Side-chain replacements in a nanobody against gamma-glutamylcyclotransferase

The surface that this nanobody covered on gamma-glutamylcyclotransferase from Hyphomicrobiales was made mostly of helices and loops, with charged side chains lying among aromatic and aliphatic ones. All structures and effects described here came from computation, and none was measured by experiment.

Target sequence: MPLYFAYGLNMDPAGMAERCPKAQPLGPARLPRHRFIVTRDGYASVIRDPREEVHGVLWDCSLSDMRVLDKFEELASGLYVKISQPVIVPGGAKRALIYIGRSGDPGRPKPGYMETVIAGAKHFGLPETYVAGLNRFLTKPTLDLKALNQDENAPLPPGPVRGVRPRALAPK

Starting nanobody sequence: QLQLVESGGGLVQAGGSMRLSCAASRNIGKFDMGWHRQAPGKQRELVAKIVLTVSGYADSVKGRFTISRDNTKNTVYLQMNSLKVEDTAVYYCAAERWGPSPTYWGQGTQVTVSS

A model of the two together, with the target as the first chain:
């Protein structure tokens, strides 16, 4: 079965059970010579850094689980790419599939994203010093629709925006 | 490309409930999903938004409407309770991947609340 190294959202056991119901966690793993970042898309990636390592969770996945993950990571659009890399577990090195963002450009995390990543890291017992480092990425975990609605109260252009003029629909 | 199709609208009496669905043509797990509405003669307004697991609501619907999603079904829901005549509008599902504004829109579903 393919091995998958998760360092971001897919360390959350509830979310992983939802997306990949056959996947089994094998425990903590380390990706040497890499550093954790948040990209401009608001999600985690890793970049090479010879002085750092990324901690994560190794998963034993089914082929169907890997197909779901490929879509979840937007492989077809090129947002993330899938590579094979050695990761370190207590018994030595294992090759695992890893999703890495196409861009290394830094950005702000999506609301609630880093809280989920940190909760998953704590659940699997990743080192406290590593988890403390992740706290530096925390942002506000809420959406403020007042601010968004003020921006969206500007007049909409008429005509064929992507939401074309809808017709009234009968009850189903 | 991402296509969005709303369903579940119709006629409902004030005080009633209705659930809208938005079926997406592909995986939406990393899209920011929202519901907008536009009443006749009024500006379109964002009423609910969900980013990952975090939801937000306009004050006019807070406590009455709930946005949720099921990523295994590529579907977003809007549960509308305690409906008021003022909630009468065309409701649009919208998705955004990058940037601050929605890039993809459904064609809308009419919700009519009668007194």
């Amino acid at each position: 079965m393919p091995l998958y190294f998760a360092y971001g959202l897919n360390m959350d056991p509830a979310g992983m059970a939802e997306r990949c119901p056959k996947a089994q966690p094998l425990g903590p793993a380390r990706l040497p010579r890499h550093r954790f970042i948040v990209t401009r898309d608001g999600y985690a990636s890793v970049i090479r850094d010879p002085r750092e390592e990324v901690h994560g969770v190794l998963w034993d996945c089914s082929l169907s689980d890997m197909r779901v993950l490929d879509k979840f990571e937007e492989l077809a659009s090129g947002l993330y790419v899938k590579i094979s890399q050695p990761v370190i577990v207590p018994g030595g090195a294992k090759r695992a599939l890893i999703y890495i963002g196409r861009s290394g450009d830094p950005g702000r995390p999506k609301p609630g994203y880093m809280e989920t990543v940190i909760a998953g890291a704590k659940h699997f017992g990743l080192p406290e010093t590593y988890v403390a480092g992740l706290n530096r990425f925390l942002t506000k975990p809420t959406l403020d629709l007042k601010a968004l609605n003020q921006d969206e109260n500007a007049p909409l252009p008429p005509g064929p925006v992507r939401g074309v003029r809808p017709r009234a629909l009968a009850p189903k | 490309q991402l296509q969005l199709v709303e369903s579940g609208g119709g006629l409902v009496q004030a005080g009633g409930s209705m659930r809208l669905s938005c079926a997406a043509s592909r995986n939406i797990g990393k899209f920011d999903m929202g519901w907008h509405r536009q009443a006749p003669g009024k500006q379109r307004e964002l009423v609910a938004k969900i980013v990952l697991t975090v939801s937000g609501y306009a004050d006019s619907v807070k406590g009455r409407f709930t946005i949720s999603r099921d990523n295994t079904k590529n579907t977003v829901y809007l549960q509308m309770n305690s409906l008021k005549v003022e909630d009468t509008a065309v409701y649009y599902c919208a998705a955004e991947r990058w940037g601050p504004s929605p890039t993809y829109w459904g064609q809308g579903t009419q919700v009519t609340v009668s007194s």

Residues were numbered sequentially along each chain, without an antibody numbering scheme. Each variant was made from the best design so far, called the parent sequence, and compared with it.

The p.Val54Ala and p.Arg97Phe variant was predicted to bind more tightly than the starting nanobody. In the binder's CDR2 loop, the smaller Ala54 kept target Pro111 but gave up Pro141, Thr142 and Leu143. In CDR3, Arg97 had rested against target Glu74, whereas Phe97 also reached Ser77 and Leu79. An aromatic ring against a leucine plausibly buried more nonpolar surface, although the pose shifted and neither replacement was tested alone. Both were carried forward.

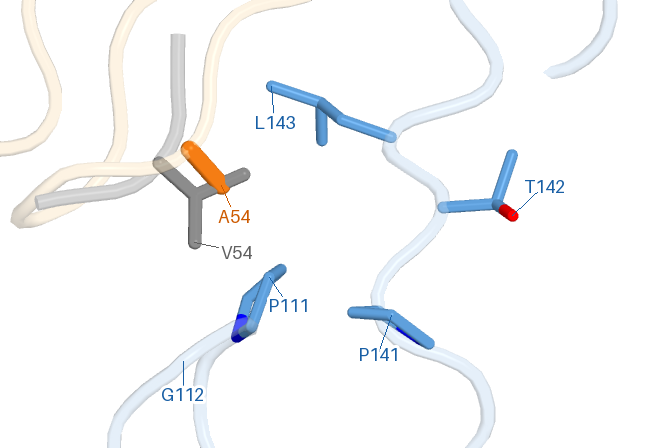
The p.Val54Ala site, with the old side chain gray, the new one orange and target residues, including Pro111 and Leu143, blue. In every panel, a dashed line is a polar contact in that particular model; the text goes by what most predictions agree on, which may be fewer bonds.

Engineered into the parent sequence, p.Ser55Thr and p.Pro100Leu greatly loosened predicted binding. Ser55 in CDR2 had grazed target Leu143, and Pro100 in CDR3 had lain against target Arg102. The variant could not be placed reliably on the target, leaving no new contacts to explain the loss, and it was discarded.

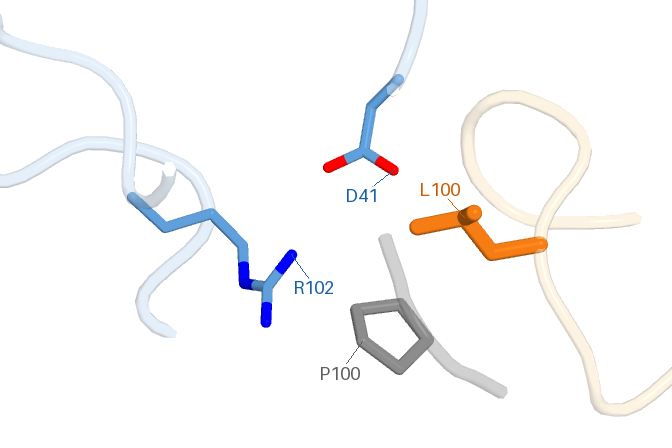
The p.Pro100Leu replacement, laid onto the parent's pose near target Asp41 and Arg102.

When p.Leu52Tyr and p.Ser55Thr were made together, predicted binding went down. In CDR2, Leu52 had touched only target Tyr113, while Tyr52 added Leu9, Gly112 and a hydrogen bond to Thr116. Thr55, like serine, only brushed target Leu143. As the pose shifted, binder Lys30 exchanged contacts with target Phe72, Glu74 and Leu79 for Tyr43. Richer contacts at one position thus did not guarantee a better interface, and the parent sequence was kept.

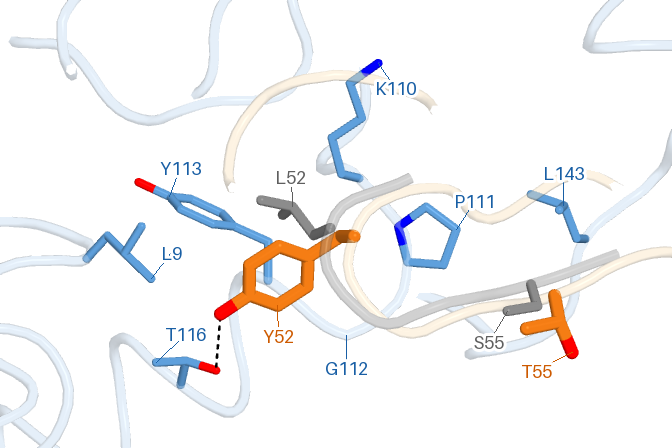
The p.Leu52Tyr and p.Ser55Thr sites with target Leu9, Tyr113, Thr116 and Leu143.

The sequence containing p.Gly99Lys and p.Thr103Arg bound more loosely in the model. In CDR3, Lys99 lost glycine's faint contacts with target Asp41 and Leu79, and Arg103 only skimmed target Leu156, where threonine had lacked a stable partner. Neither new positive charge formed a salt bridge, and neither was retained.

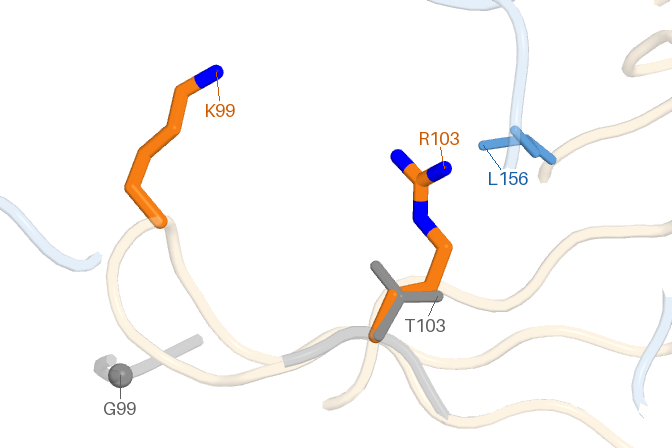
The p.Gly99Lys and p.Thr103Arg sites with target Leu156, the parent superimposed on the new pose.

Compared with the parent sequence, p.Thr103Tyr with p.Tyr104Val was predicted to reduce affinity sharply. Neither original CDR3 residue had consistently touched the target; Tyr103 now met target Pro157, while Val104 stayed unengaged. Tyr104 may have supported the binder's own loop, but the contacts did not establish a cause. The pair was dropped.

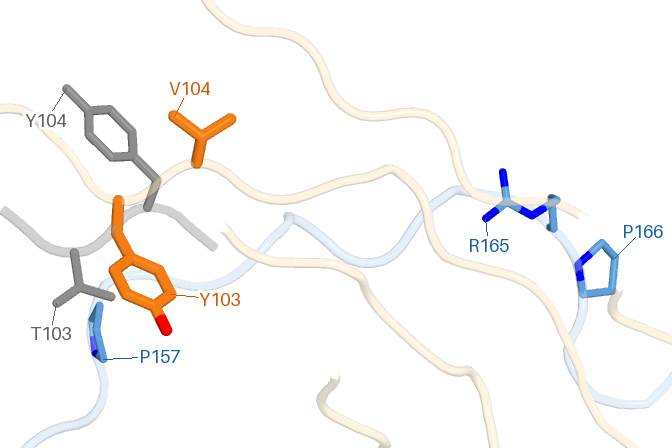
The p.Thr103Tyr and p.Tyr104Val sites with target Pro157, Arg165 and Pro166.

Here p.Leu52Tyr with p.Pro102Glu raised predicted binding. Tyr52 again extended beyond leucine's contact with target Tyr113 to Leu9 and Gly112, and hydrogen-bonded to Thr116. Tyrosine plausibly suited this site by offering both a ring for packing and a polar tip. CDR3 position 102 had no lasting target contact before or after. Since Tyr52 had fared differently alongside Thr55, the accompanying replacement seemed to matter. Both Tyr52 and Glu102 entered the parent sequence.

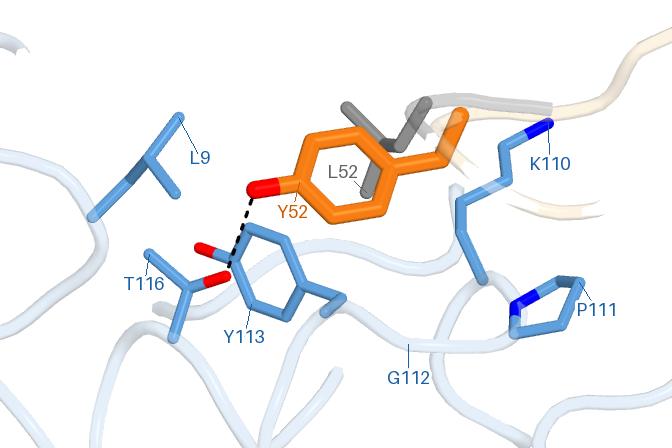
The p.Leu52Tyr site among target Leu9, Gly112, Tyr113 and Thr116.

The p.Phe97Val and p.Ser101Thr variant was predicted to bind less tightly than its parent. Val97 kept target Leu79 but lost Glu74 and Ser77, suggesting that a short, branched side chain could not span the patch covered by the ring. Nearby in CDR3, Thr101 gained only glancing contacts with target Val161 and Gly163. The variant was set aside.

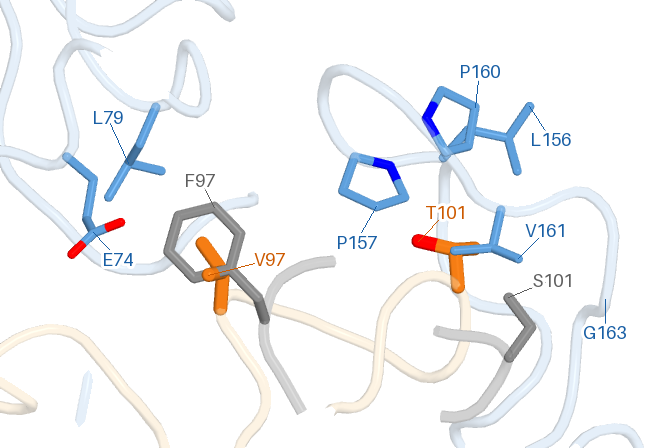
The p.Phe97Val and p.Ser101Thr sites with target Glu74, Leu79, Val161 and Gly163.

Introduced alone into the parent sequence, p.Pro100Leu tightened modelled binding. Pro100 had no stable target contact in this parent, whereas Leu100 settled against target Ser77 and Leu79. It probably extended the nonpolar cover provided by binder Phe97, and removing proline may also have freed the backbone. In the shifted pose, binder Arg26 hydrogen-bonded to the backbone of target Lys71, and binder Asn27 met target Phe72. Leu100 was carried forward, despite its poor showing with Thr55 in an earlier parent.

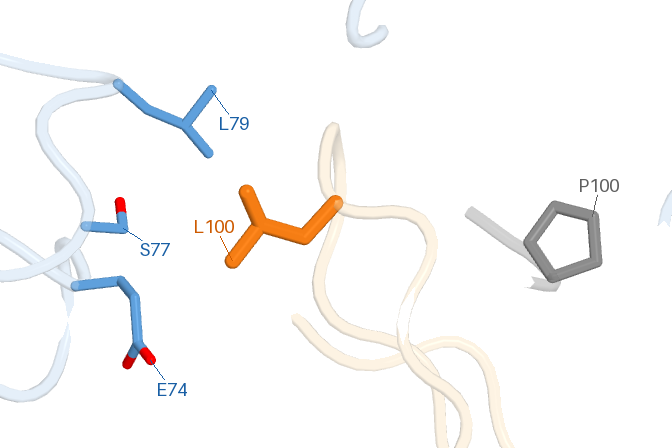
The p.Pro100Leu site with target Glu74, Ser77 and Leu79, the parent superimposed on the new pose.

When p.Phe97Arg and p.Trp98Phe were made, predicted binding fell steeply. Arg97 formed a salt bridge with target Glu74 but lost Leu79. Its CDR3 neighbour Trp98 had lain against target Tyr43, Lys110 and Tyr113, whereas Phe98 met only Asp41. The new charge pair apparently could not make up for packing lost at both positions, and the parent sequence stood.

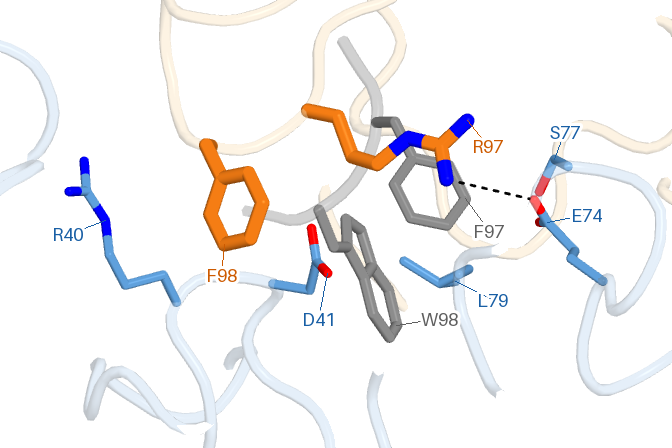
The p.Phe97Arg and p.Trp98Phe sites with target Asp41, Glu74 and Leu79, the parent superimposed on the new pose.

The sequence containing p.Lys49Trp and p.Tyr57Met was computed to bind more loosely. In CDR2, Lys49 had leaned on target Leu148, and Tyr57 had lightly touched target Leu145. Neither new side chain held a target contact, so the bulky tryptophan seemed to add no useful packing. Neither replacement was kept.

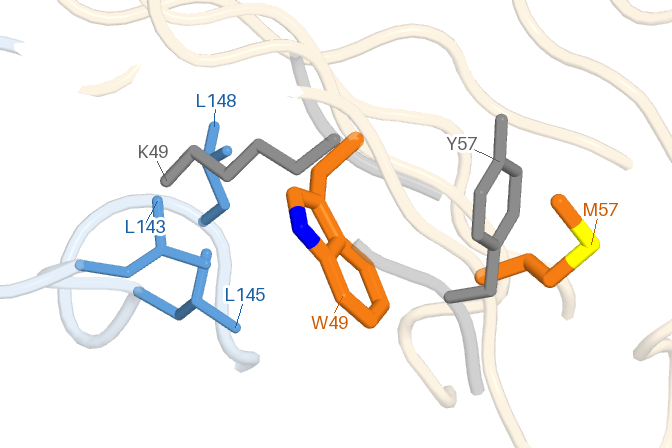
The p.Lys49Trp and p.Tyr57Met sites with target Leu143, Leu145 and Leu148.

Compared with the parent sequence, p.Ser55Thr alone was predicted to leave affinity about the same. Both side chains merely grazed target Leu143, so the extra methyl group apparently found little to do. This parent already held Tyr52 and Leu100, which suggested that the earlier losses with Thr55 depended on sequence context. Ser55 remained.

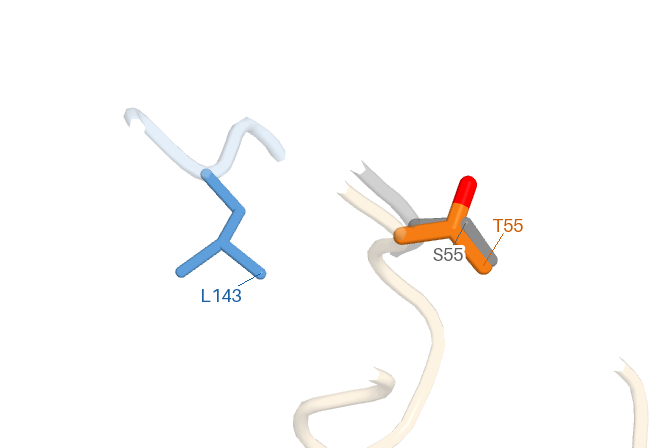
The p.Ser55Thr site beside target Leu143.

Here p.Lys30Ile with p.Tyr52Ile lowered predicted binding severely. Lys30 in CDR1 had contacted target Phe72 and formed a salt bridge with Glu73, while Tyr52 had hydrogen-bonded to target Thr116. An isoleucine side chain could supply neither polar interaction. No dependable pose emerged, however, and the loss could not be assigned to either replacement. Both were discarded.

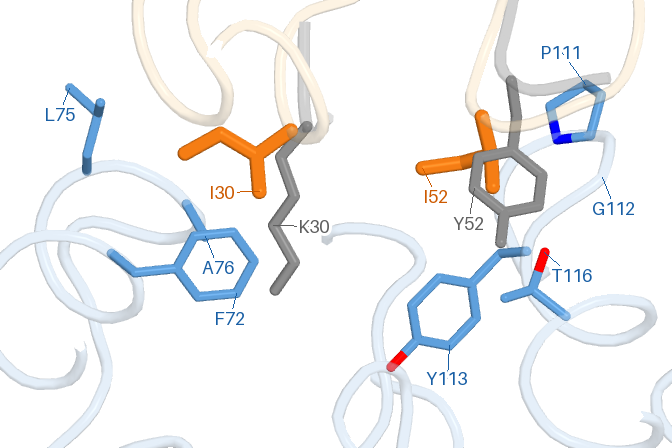
The p.Lys30Ile and p.Tyr52Ile sites with target Phe72, Tyr113 and Thr116.

The p.Gly56Leu variant was predicted to bind less tightly than the parent sequence. Gly56 in CDR2 had made marginal contact with target Leu143 and Leu145. Leu56 packed against target Leu145 and Leu148, but the pose moved and binder Val51 lost target Lys110 and Leu143. Added bulk, or the loss of glycine's flexibility, may have unsettled the loop. Gly56 was retained.

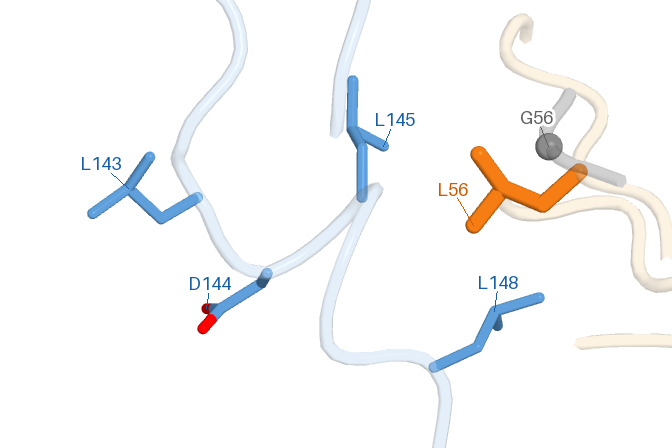
The p.Gly56Leu site with target Leu143, Leu145 and Leu148.

Built into the parent sequence, p.Tyr52Val and p.Tyr57Phe greatly loosened modelled binding. Val52 kept target Gly112 and Tyr113 but lost Leu9 and the hydrogen bond to Thr116, and binder Thr53 lost its hydrogen bonds to the backbone of target Pro111. Phe57 brushed target Leu145 much as tyrosine had. Position 52 was therefore the likelier cause, though it was not isolated, and the pair was dropped.

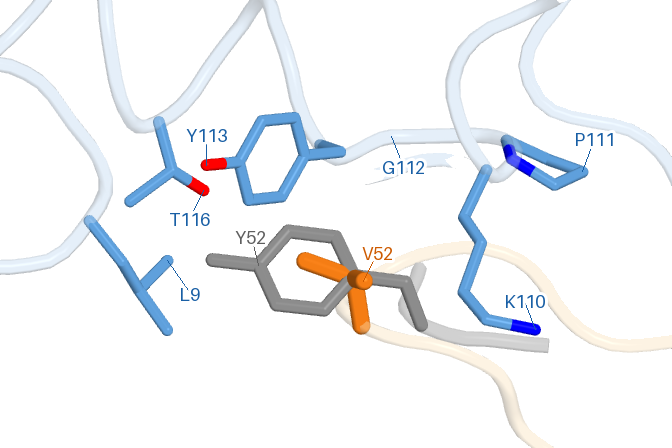
The p.Tyr52Val site with target Leu9, Pro111, Tyr113 and Thr116.

With p.Val51Ile and p.Trp98Phe in the binder, predicted binding went down. Ile51 in CDR2 preserved valine's contacts with target Lys110, Pro111 and Leu143. Phe98 again failed to keep tryptophan's contacts with target Tyr43, Lys110 and Tyr113, lying instead against Arg40 and Asp41. A single ring seemed too small to bridge that site. The parent sequence was unchanged.

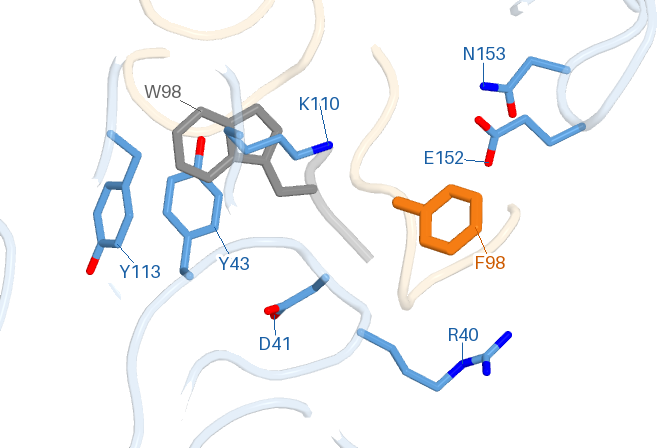
The p.Trp98Phe site with target Arg40, Asp41, Tyr43, Lys110 and Tyr113.

The sequence containing p.Ile28Phe and p.Glu96Lys bound more tightly in the model. Neither position 28 in CDR1 nor position 96 in CDR3 held a target contact before or after, but the pose shifted and binder Lys49 gained a salt bridge with target Glu152. The benefit was presumably indirect, through loop shape or overall charge. Both replacements were carried forward.

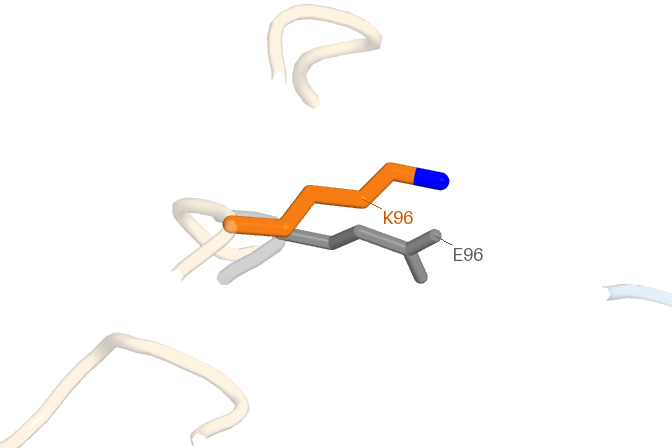
The p.Glu96Lys site, with no target residue near enough to be drawn.

Compared with the parent sequence, p.Trp98Lys was predicted to reduce affinity greatly. Lys98 touched target Asp41 without forming a salt bridge, and tryptophan's contacts with target Tyr43, Lys110 and Tyr113 disappeared. This single replacement isolated position 98 and, in agreement with both phenylalanine variants, pointed to a need for the broad indole ring. Trp98 stayed.

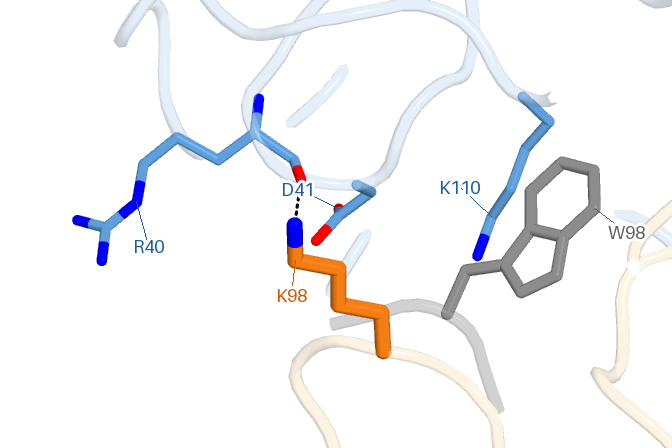
The p.Trp98Lys site with target Arg40, Asp41 and Lys110, the parent superimposed on the new pose.

The best design overall combined p.Ile28Phe, p.Leu52Tyr, p.Val54Ala, p.Glu96Lys, p.Arg97Phe, p.Pro100Leu and p.Pro102Glu. It was predicted to bind far better than the starting nanobody, with a confidently modelled interface.

Final nanobody sequence: QLQLVESGGGLVQAGGSMRLSCAASRNFGKFDMGWHRQAPGKQRELVAKIVYTASGYADSVKGRFTISRDNTKNTVYLQMNSLKVEDTAVYYCAAKFWGLSETYWGQGTQVTVSS

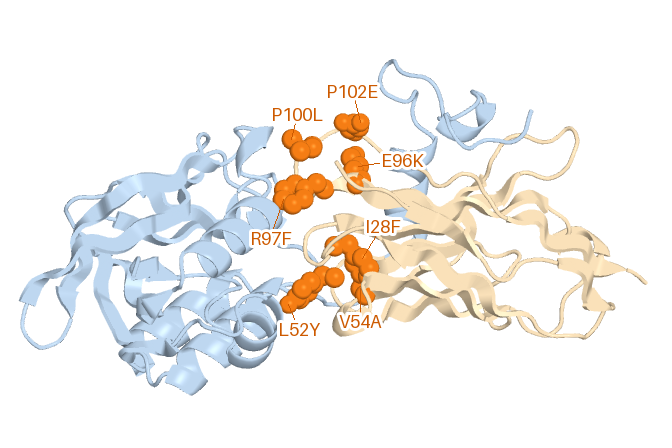
The whole final complex, with the target pale blue, the binder pale orange and side chains differing from the start as orange spheres.

Against this target, the predictions favored large hydrophobic side chains in CDR3: Trp98 across target Tyr43, Lys110 and Tyr113, and Phe97 with Leu100 around target Leu79. In CDR2 they favored Tyr52, whose ring and hydroxyl reached target Leu9 and Thr116, flanked by compact Val51, Thr53 and Ala54 against target Pro111. Complementary charges completed the modelled interface, with binder Arg26, Lys30, Asp32 and Lys49 pairing with target Glu74, Glu73, Lys110 and Glu152, respectively, although none of these pairs was tested alone.

The predictions disfavored variants with smaller or charged side chains at binder positions 97 and 98, branched aliphatic ones in place of Tyr52, or leucine in place of Gly56. On the whole, they favored new packing that left the aromatic contacts and the fit of CDR2 intact.